# Changing an antibody's loops against a DUF488 protein

The target is a DUF488 domain-containing protein from a candidate division WOR-3 bacterium, possibly just one domain of it: MLKLIYTLGTGTRGIDNFLKIIKNFHIETVVDVRRFPTSKIEDFKKERLLLRCLKEGIEYIHLGDELGGYRKGGYEKWTKSDAFKSGIDKVAKIANNKIVCIICAETLPWKCHRRFIGKKLLTMGYRVIHIIDEKHTWVPKNESSKQMAFK

The starting binder is an antibody Fv: VH: QVQLVQSGAEVKKPGASVKLSCKASGFTFADDYVSWVRQAPGQGLEWMGEIDLIDDETNYAQKFQGRVTITADTSTSTAYMELSSLRSEDTAVYYCARHPPQIYSVVTGNPVNDRISWGQGTLVTVSS VL: DIQMTQSPSSLSASVGDKVTITCHASQGIRNYLAWYQQKPGKAPKPLIYAASNLQSGVPSRFSGGGSGADYTLTISSLQPEDFATYYCQQFYTYPYTFGQGTKVEIK

A model of the two together, with the target as the first chain:
Amino acid sequence: MLKLIYTLGTGTRGIDNFLKIIKNFHIETVVDVRRFPTSKIEDFKKERLLLRCLKEGIEYIHLGDELGGYRKGGYEKWTKSDAFKSGIDKVAKIANNKIVCIICAETLPWKCHRRFIGKKLLTMGYRVIHIIDEKHTWVPKNESSKQMAFK
Amino acid sequence: QVQLVQSGAEVKKPGASVKLSCKASGFTFADDYVSWVRQAPGQGLEWMGEIDLIDDETNYAQKFQGRVTITADTSTSTAYMELSSLRSEDTAVYYCARHPPQIYSVVTGNPVNDRISWGQGTLVTVSS
Amino acid sequence: DIQMTQSPSSLSASVGDKVTITCHASQGIRNYLAWYQQKPGKAPKPLIYAASNLQSGVPSRFSGGGSGADYTLTISSLQPEDFATYYCQQFYTYPYTFGQGTKVEIK
């Protein structure tokens, strides 16, 4: 079985709470899959988030071109593109050596395109855990038999 | 208050089809799973299938594969189940049930709080 | 398909008795199990989710236990309103099968 990959939404939480969660799960690399990495919260704009992660010793990588949402014809169709496959291969390569968290804006993972990223990684043999907050995670109901519940 | 309200009783002849509805009241279908379960007179509960409302993915028990179609219209918060080629052994009460997304505790690794809601049931009688 | 076998199929008990119902899965199901109570002419009522977690509004005399393939529903002191049929259901893998039911009757 390949390594574990996390996902997390920025949501409405502050940057300190976000970084606390990132540290609690021992995440080493944040992969930002927002197509347009902007936010009403200043610290979650791409440039500021990169600096805040760097200050905490956490690598930041933006793969919005490959893995970002807002795709004509829907995201599920996008998952069949060469760009998507290239982005997935990049995430997988990092995840083999580092603890990776994929991030997007939406708090609830089932409302976010990261669900489809997680589904693809699962088919490649990775374990995928969608973080909601410091105490709660989600795994799709129809996929729960293929992954252990966290701990 | 969360409720599922099902369509009324049906009487059908063998070979016909029936389409039942299940409407959410007090909440909206958005990211839920809706399953259909039946119970023949004097018998136990039998799971038929479900739909994931996020992507309309369906999963059916093999016994019903090819005869059952589960659909939903999230704009009206209504799920449907159609069963074709009816036989007398399809006489049963048909229930819909709603499951929210499954959340897990980081501490225990176990599922937490699965608020299942059941409809009142719809009797379908198949007789010649 | 995972087969769910309940034991006993029926039992007679008196008010105040401790009642234990078992549910055996044909493979491990990792606590992905619910318990329901059903009275004649009514929809099933959820009692227990995730093997041991009490649904809101369910009396504390109900409890769930077990792990792996073997699970129990316990009623610590049977009340008149507890005479019903009880079902387990696994939701570990499709199809989400039910046990055949356990009827609890007045002695």

HC and LC mark residues of the binder's heavy and light chains, and all other residues are the target's. Each chain is numbered sequentially, without an antibody numbering scheme. Every structure and binding outcome here is a prediction from a modeled interface, not a measurement.

The site combines a helical patch around W110, K111 and R115 with a short strand, H136 to W138, and the loop beyond it that holds V139 and K141. At the start, the third HC loop lies along the strand, the first two HC loops reach the helical patch, and both chains meet K141. Each mutant is compared with the reference, the best design up to that point.

1. Changing HC I to D at position 103 is predicted to weaken binding. The isoleucine sits against W110, I132, H136 and W138, a largely nonpolar cluster. The mutant has no reliable pose, so its contacts are unknown, but a carboxylate is costly to strip of water and probably suits this spot poorly.

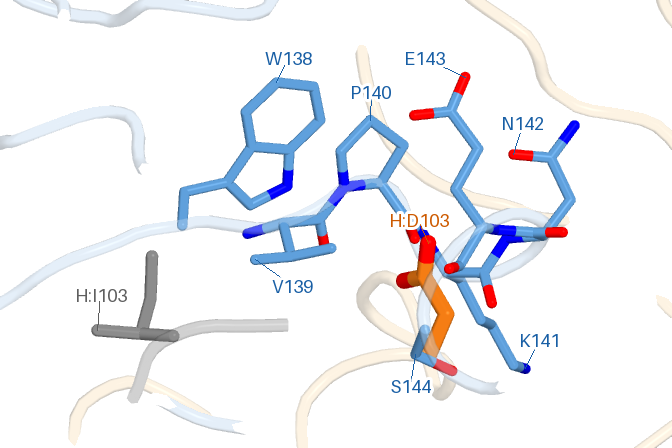
HC I to D at position 103, overlaid on the reference pose near target W138 to S144, with the old side chain gray, the new one orange and target residues blue. In every panel, a dashed line is a polar contact in that particular model; a bond that most other predictions lack is treated as absent in the text.

2. HC S to A at position 105 and HC G to M at position 109 together give a predicted loss. The original residues only graze K135 and K151, respectively, and the mutant cannot be placed with confidence. Such light contacts explain little, though replacing a glycine may restrict the shapes the loop can take.

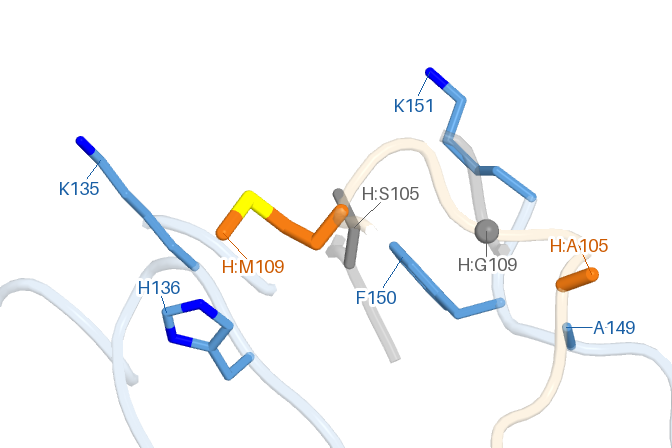
HC S to A at position 105 and G to M at position 109, overlaid on the reference pose beside target K135, H136, F150 and K151.

3. The pairing of HC D to R at position 31 with LC Y to L at position 96 is disfavored by the calculation. HC D31 forms a hydrogen bond to W110 and a salt bridge with K111, while LC Y96 rests against K141. No dependable pose emerges. Arginine would put positive charge beside K111, a plausible penalty, but the two changes cannot be separated.

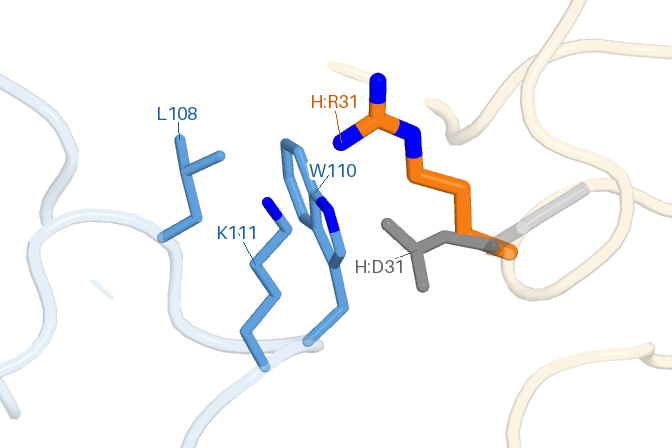
HC D to R at position 31, with target L108, W110 and K111.

4. With HC V to R at position 106, predicted affinity decreases. The valine nestles against F25, K135 and H136, and its backbone hydrogen bonds to that of K135. The mutant's placement is uncertain. A long, positive side chain is likely a poor substitute for a compact one so near a lysine.

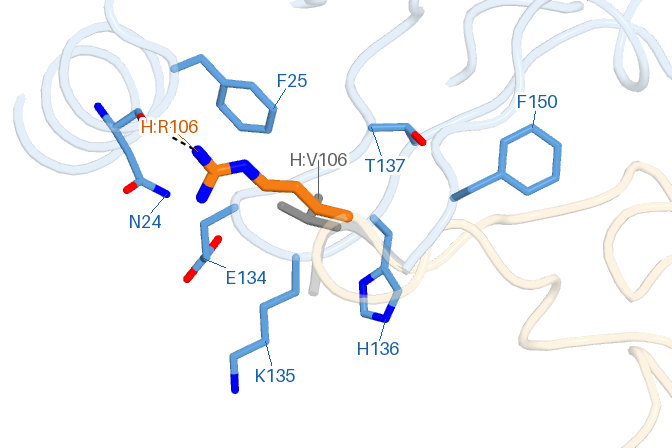
HC V to R at position 106, with target F25, K135, H136 and F150.

5. LC Y to D at position 92 underperforms in silico. The tyrosine lies against S145, and the aspartate mutant yields no trustworthy pose. Exchanging a broad ring for a small charged group may give up useful contact surface.

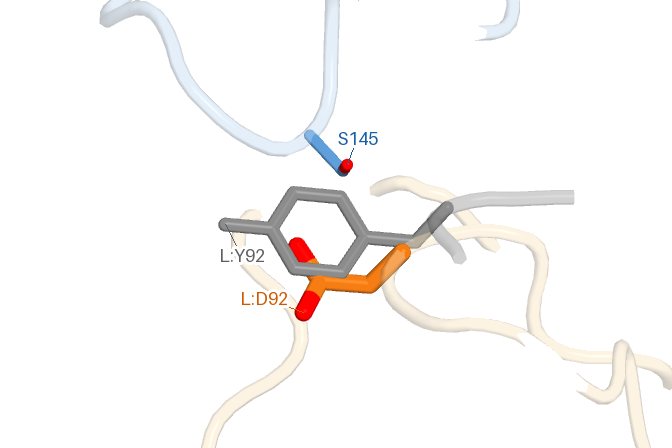
LC Y to D at position 92, with target S145.

6. Combining HC I to E at position 103 with HC Y to F at position 104 brings a predicted loss, with no clear pose. Phenylalanine keeps the ring that meets W138 and V139, whereas glutamate again offers an acid to the nonpolar cluster. The first mutant makes the acid the likelier cause, although this pair does not isolate it.

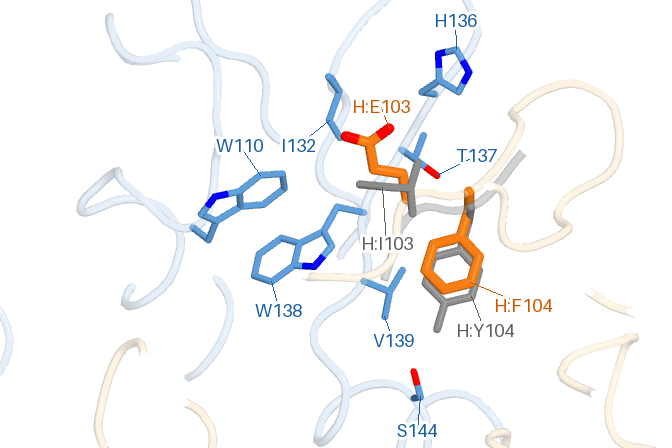
HC I to E at position 103 and Y to F at position 104, with target W110, I132, H136, W138 and V139.

7. HC Y to A at position 104 is predicted to strengthen binding and becomes the reference. The ring's contacts with W138 and V139 disappear, as does the contact between HC I103 and W138. However, the backbone hydrogen bond to T137 survives, and HC Q102 gains one to the backbone of V139. Removing bulk may let the loop pair more closely with the target strand, much as neighboring strands do in a sheet.

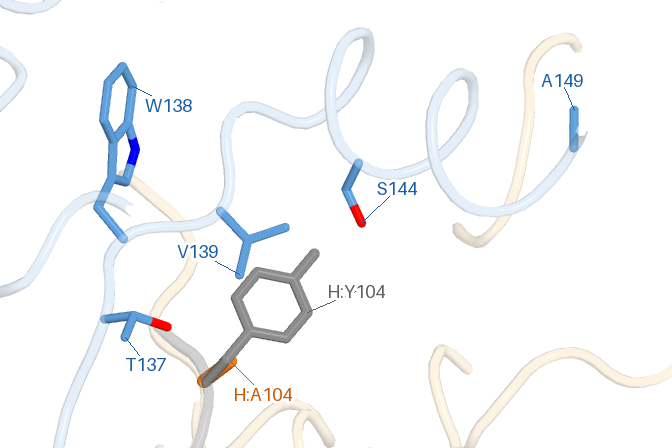
HC Y to A at position 104, with target T137, W138 and V139.

8. On this new background, LC Y to D at position 92 is again disfavored by the calculation. Here the tyrosine has no consistent target contact, and the aspartate only brushes S144 and S145. The contacts do not explain the result, and they suggest that lost surface against S145 is not the whole story of the fifth mutant.

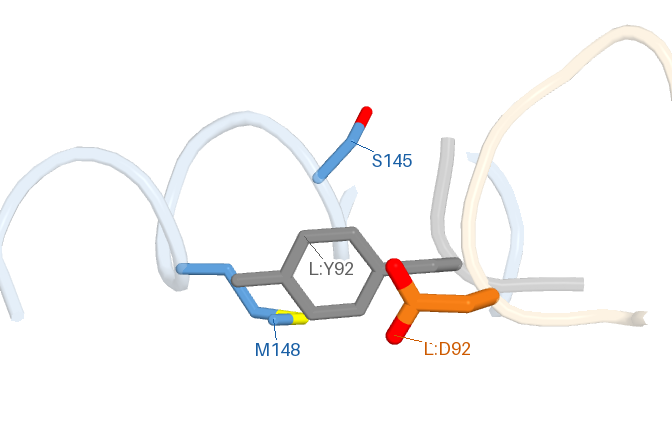
LC Y to D at position 92, with target S145 and M148.

9. HC Q to D at position 102 plus HC A back to Y at position 104 produces a large predicted loss. In the reference, these positions bond through their backbones to V139 and T137, while the mutant has no convincing pose. Restoring the ring reverses a favorable change, and an acid beside the nonpolar V139 may add to the cost.

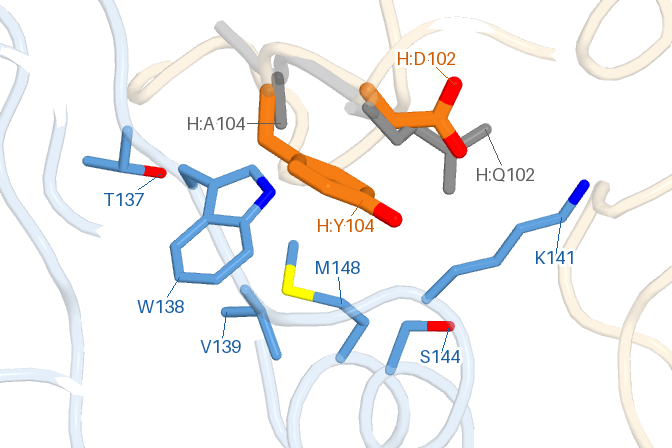
HC Q to D at position 102 and A to Y at position 104, with target T137, W138, V139 and K141.

10. HC Q to L at position 102 leaves predicted affinity about the same, so the reference stays. Leucine keeps the backbone bond to V139 and adds side-chain contact with it, while LC Y32 and LC Y92 settle against S144. Meanwhile HC H99 loses K141, and HC I54 loses R115. These gains and losses may roughly cancel.

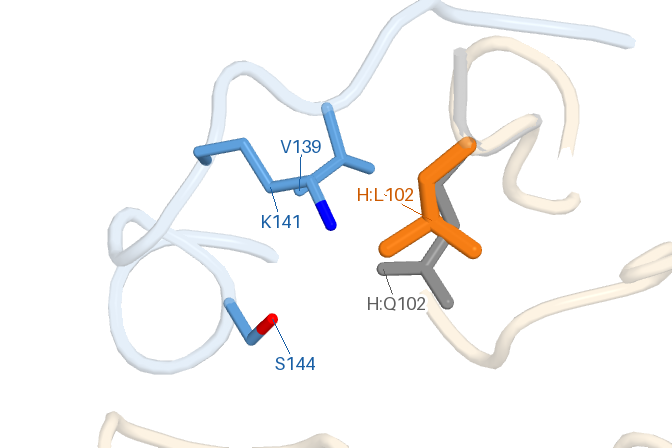
HC Q to L at position 102, with target V139, K141 and S144.

11. HC P to L at position 111 outperforms in silico and is carried forward. The proline has no stable target contact, and the leucine only skims V139. The larger difference is at HC Q102, which now lies against V139 and K141 and hydrogen bonds through its side chain to the V139 backbone. The benefit looks indirect: without proline's constraint on the backbone, the loop may seat itself better.

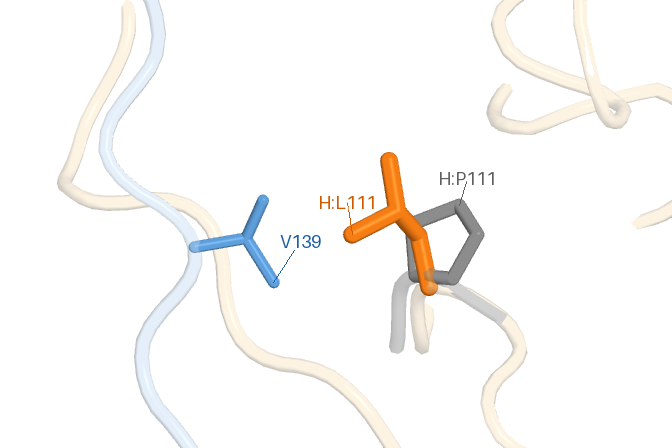
HC P to L at position 111, with target V139.

12. Predicted affinity decreases with LC Y to E at position 92 and LC Y to T at position 96. Glutamate grazes S144 and S145, just as the tyrosine now does. The short threonine loses the hydrogen bond that LC Y96 makes to the K141 backbone, and HC H99 also lets go of K141, although HC E50 gains contact with it. A looser hold on this lysine could contribute, but acids at LC 92 have also fared poorly alone.

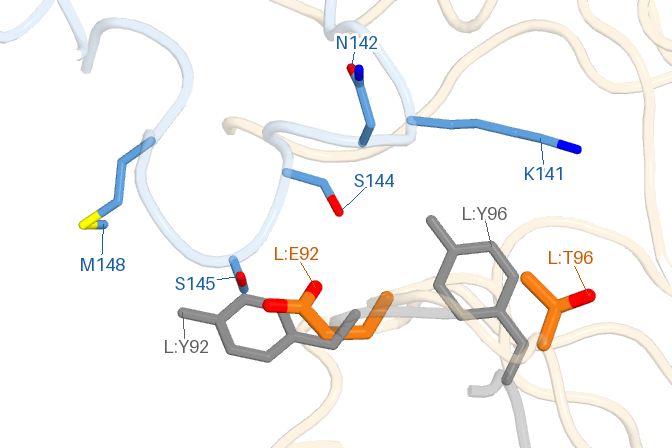
LC Y to E at position 92 and Y to T at position 96, with target K141, N142, S144 and S145.

13. HC Y to M at position 33, together with LC Y to N at position 32, is predicted to weaken binding. Methionine still touches K141 but cannot make tyrosine's hydrogen bond to its backbone. Asparagine trades a faint contact with V139 for a hydrogen bond to S144. Salt bridges from HC E50 to K141 and from HC E57 to K119 vanish too. The new bond apparently fails to compensate, though neither change can be singled out.

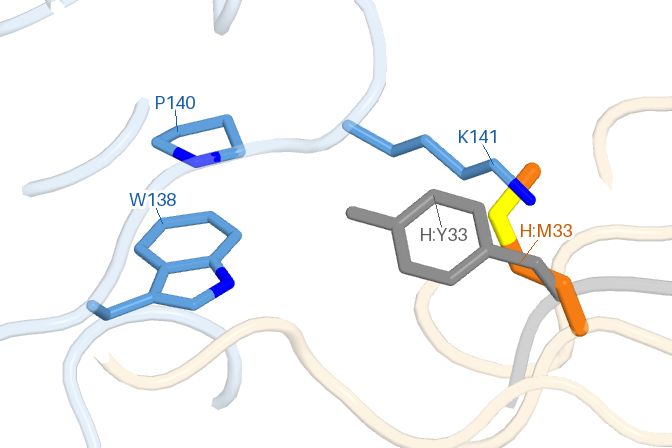
HC Y to M at position 33, with target W138, P140 and K141.

14. HC V to K at position 106 gives a predicted loss. Lysine retains the contacts with F25 and K135, including the backbone bond, but meets F150 in place of H136. HC I103 regains W138, while HC H99 and LC Y96 lose their hydrogen bonds to K141. Taken with the arginine result, this suggests that long, positive side chains fit here less well than valine.

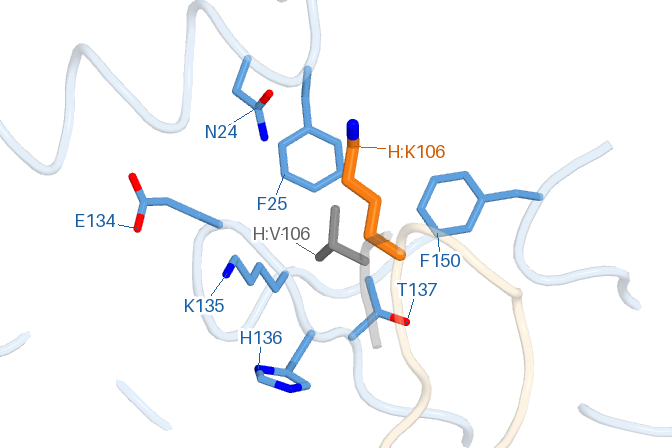
HC V to K at position 106, with target F25, K135, H136 and F150.

15. HC Y to L at position 33 and HC S to Y at position 105 are strongly disfavored by the calculation, and the pose is unresolved. Leucine lacks the hydroxyl that bonds to the K141 backbone. The new tyrosine replaces a small residue that only just reaches K135, and could crowd the loop where it follows the strand. Either change might be responsible.

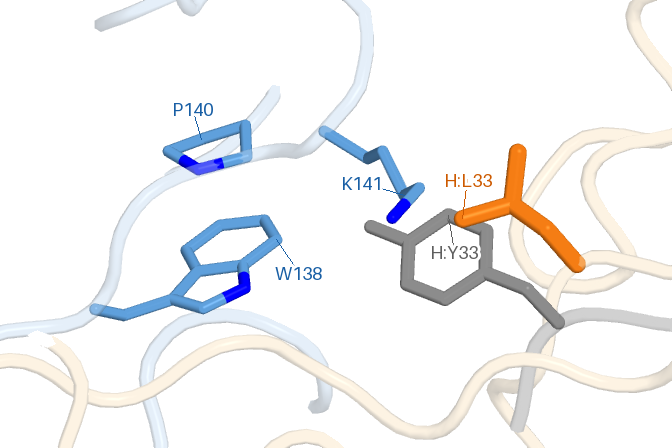
HC Y to L at position 33, with target W138, P140 and K141.

16. HC Y to L at position 33, this time with HC Q to L at position 102, yields a predicted gain and becomes the reference. The pose shifts. HC L33 hardly reaches K141, and HC L102 gives up glutamine's side-chain hydrogen bond and K141 contact but keeps its backbone bond and packing with V139. K141 exchanges its salt bridge with HC E50 for bridges with HC D52 and HC E57, the latter leaving K119. This new acidic setting may explain the gain. The credit belongs to the pair, since leucine at 102 alone was neutral on an earlier background. Leucine at 33 is evidently tolerable here, which casts suspicion on the previous mutant's tyrosine at 105.

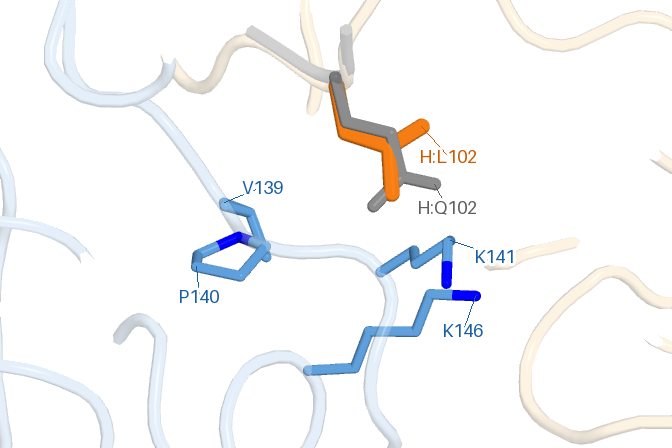
HC Q to L at position 102, with target V139, P140, K141 and K146.

17. HC D to E at position 55 makes little difference to predicted affinity and is not kept. Aspartate is scarcely in contact with R115, whereas the longer glutamate forms salt bridges with R115 and K119. HC L102 also picks up K141, but HC D52 and HC E57 lose their bridges to it. One set of charge pairs seems simply to replace another.

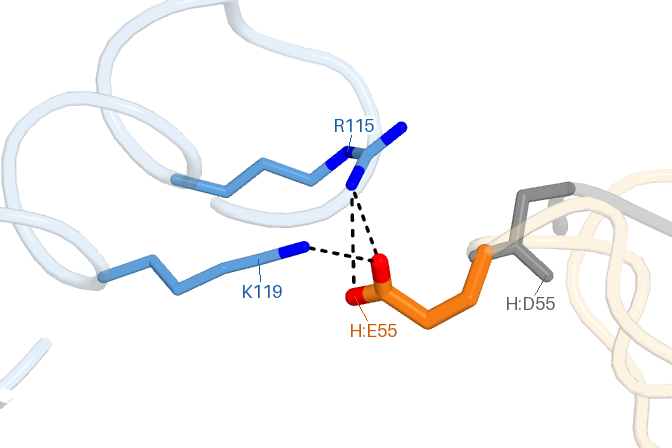
HC D to E at position 55, with target R115 and K119.

The best design overall is mutant 16, with a confidently modeled interface and a large predicted gain over the start. Its changes are all in the HC: Y to L at position 33, Q to L at position 102, Y to A at position 104 and P to L at position 111.

Its sequence is: VH: QVQLVQSGAEVKKPGASVKLSCKASGFTFADDLVSWVRQAPGQGLEWMGEIDLIDDETNYAQKFQGRVTITADTSTSTAYMELSSLRSEDTAVYYCARHPPLIASVVTGNLVNDRISWGQGTLVTVSS VL: DIQMTQSPSSLSASVGDKVTITCHASQGIRNYLAWYQQKPGKAPKPLIYAASNLQSGVPSRFSGGGSGADYTLTISSLQPEDFATYYCQQFYTYPYTFGQGTKVEIK

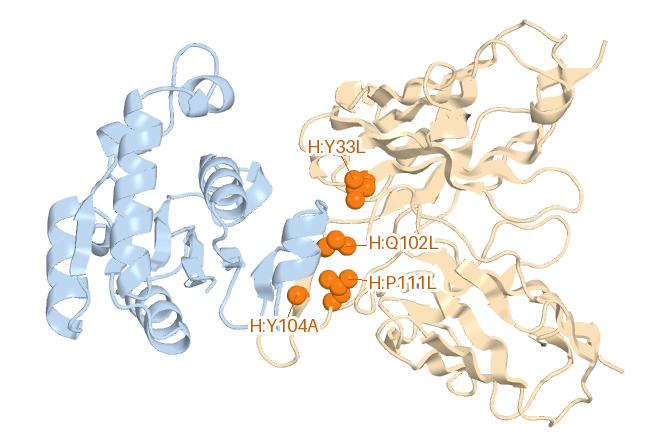
The final complex, with the target pale blue, the binder pale orange and side chains that differ from the start as orange spheres.

The predictions favor a binder whose third HC loop follows the target strand, with backbone hydrogen bonds from HC 102, 104 and 106 to V139, T137 and K135. They favor a small side chain at HC 104, isoleucine at HC 103 against W110, I132, H136 and W138, and compact valine at HC 106 beside F25. Leucine is preferred over proline at HC 111, and leucines at HC 33 and 102 are favored as a pair.

Around that core, the best model meets the target's lysines with acids: HC D31 for K111, and HC D52 and HC E57 for K141. HC I54 and HC P101 provide nonpolar contact with W110. The LC tyrosines at 32, 92 and 96 gather around K146, and LC R30 bonds to the backbones of Q147 and F150.

The calculations argue against acids at HC 103 or LC 92, long positive side chains at HC 106 and, less certainly, bulk at HC 105 or positive charge at HC 31. A new salt bridge may bring no predicted gain if others are lost along the way.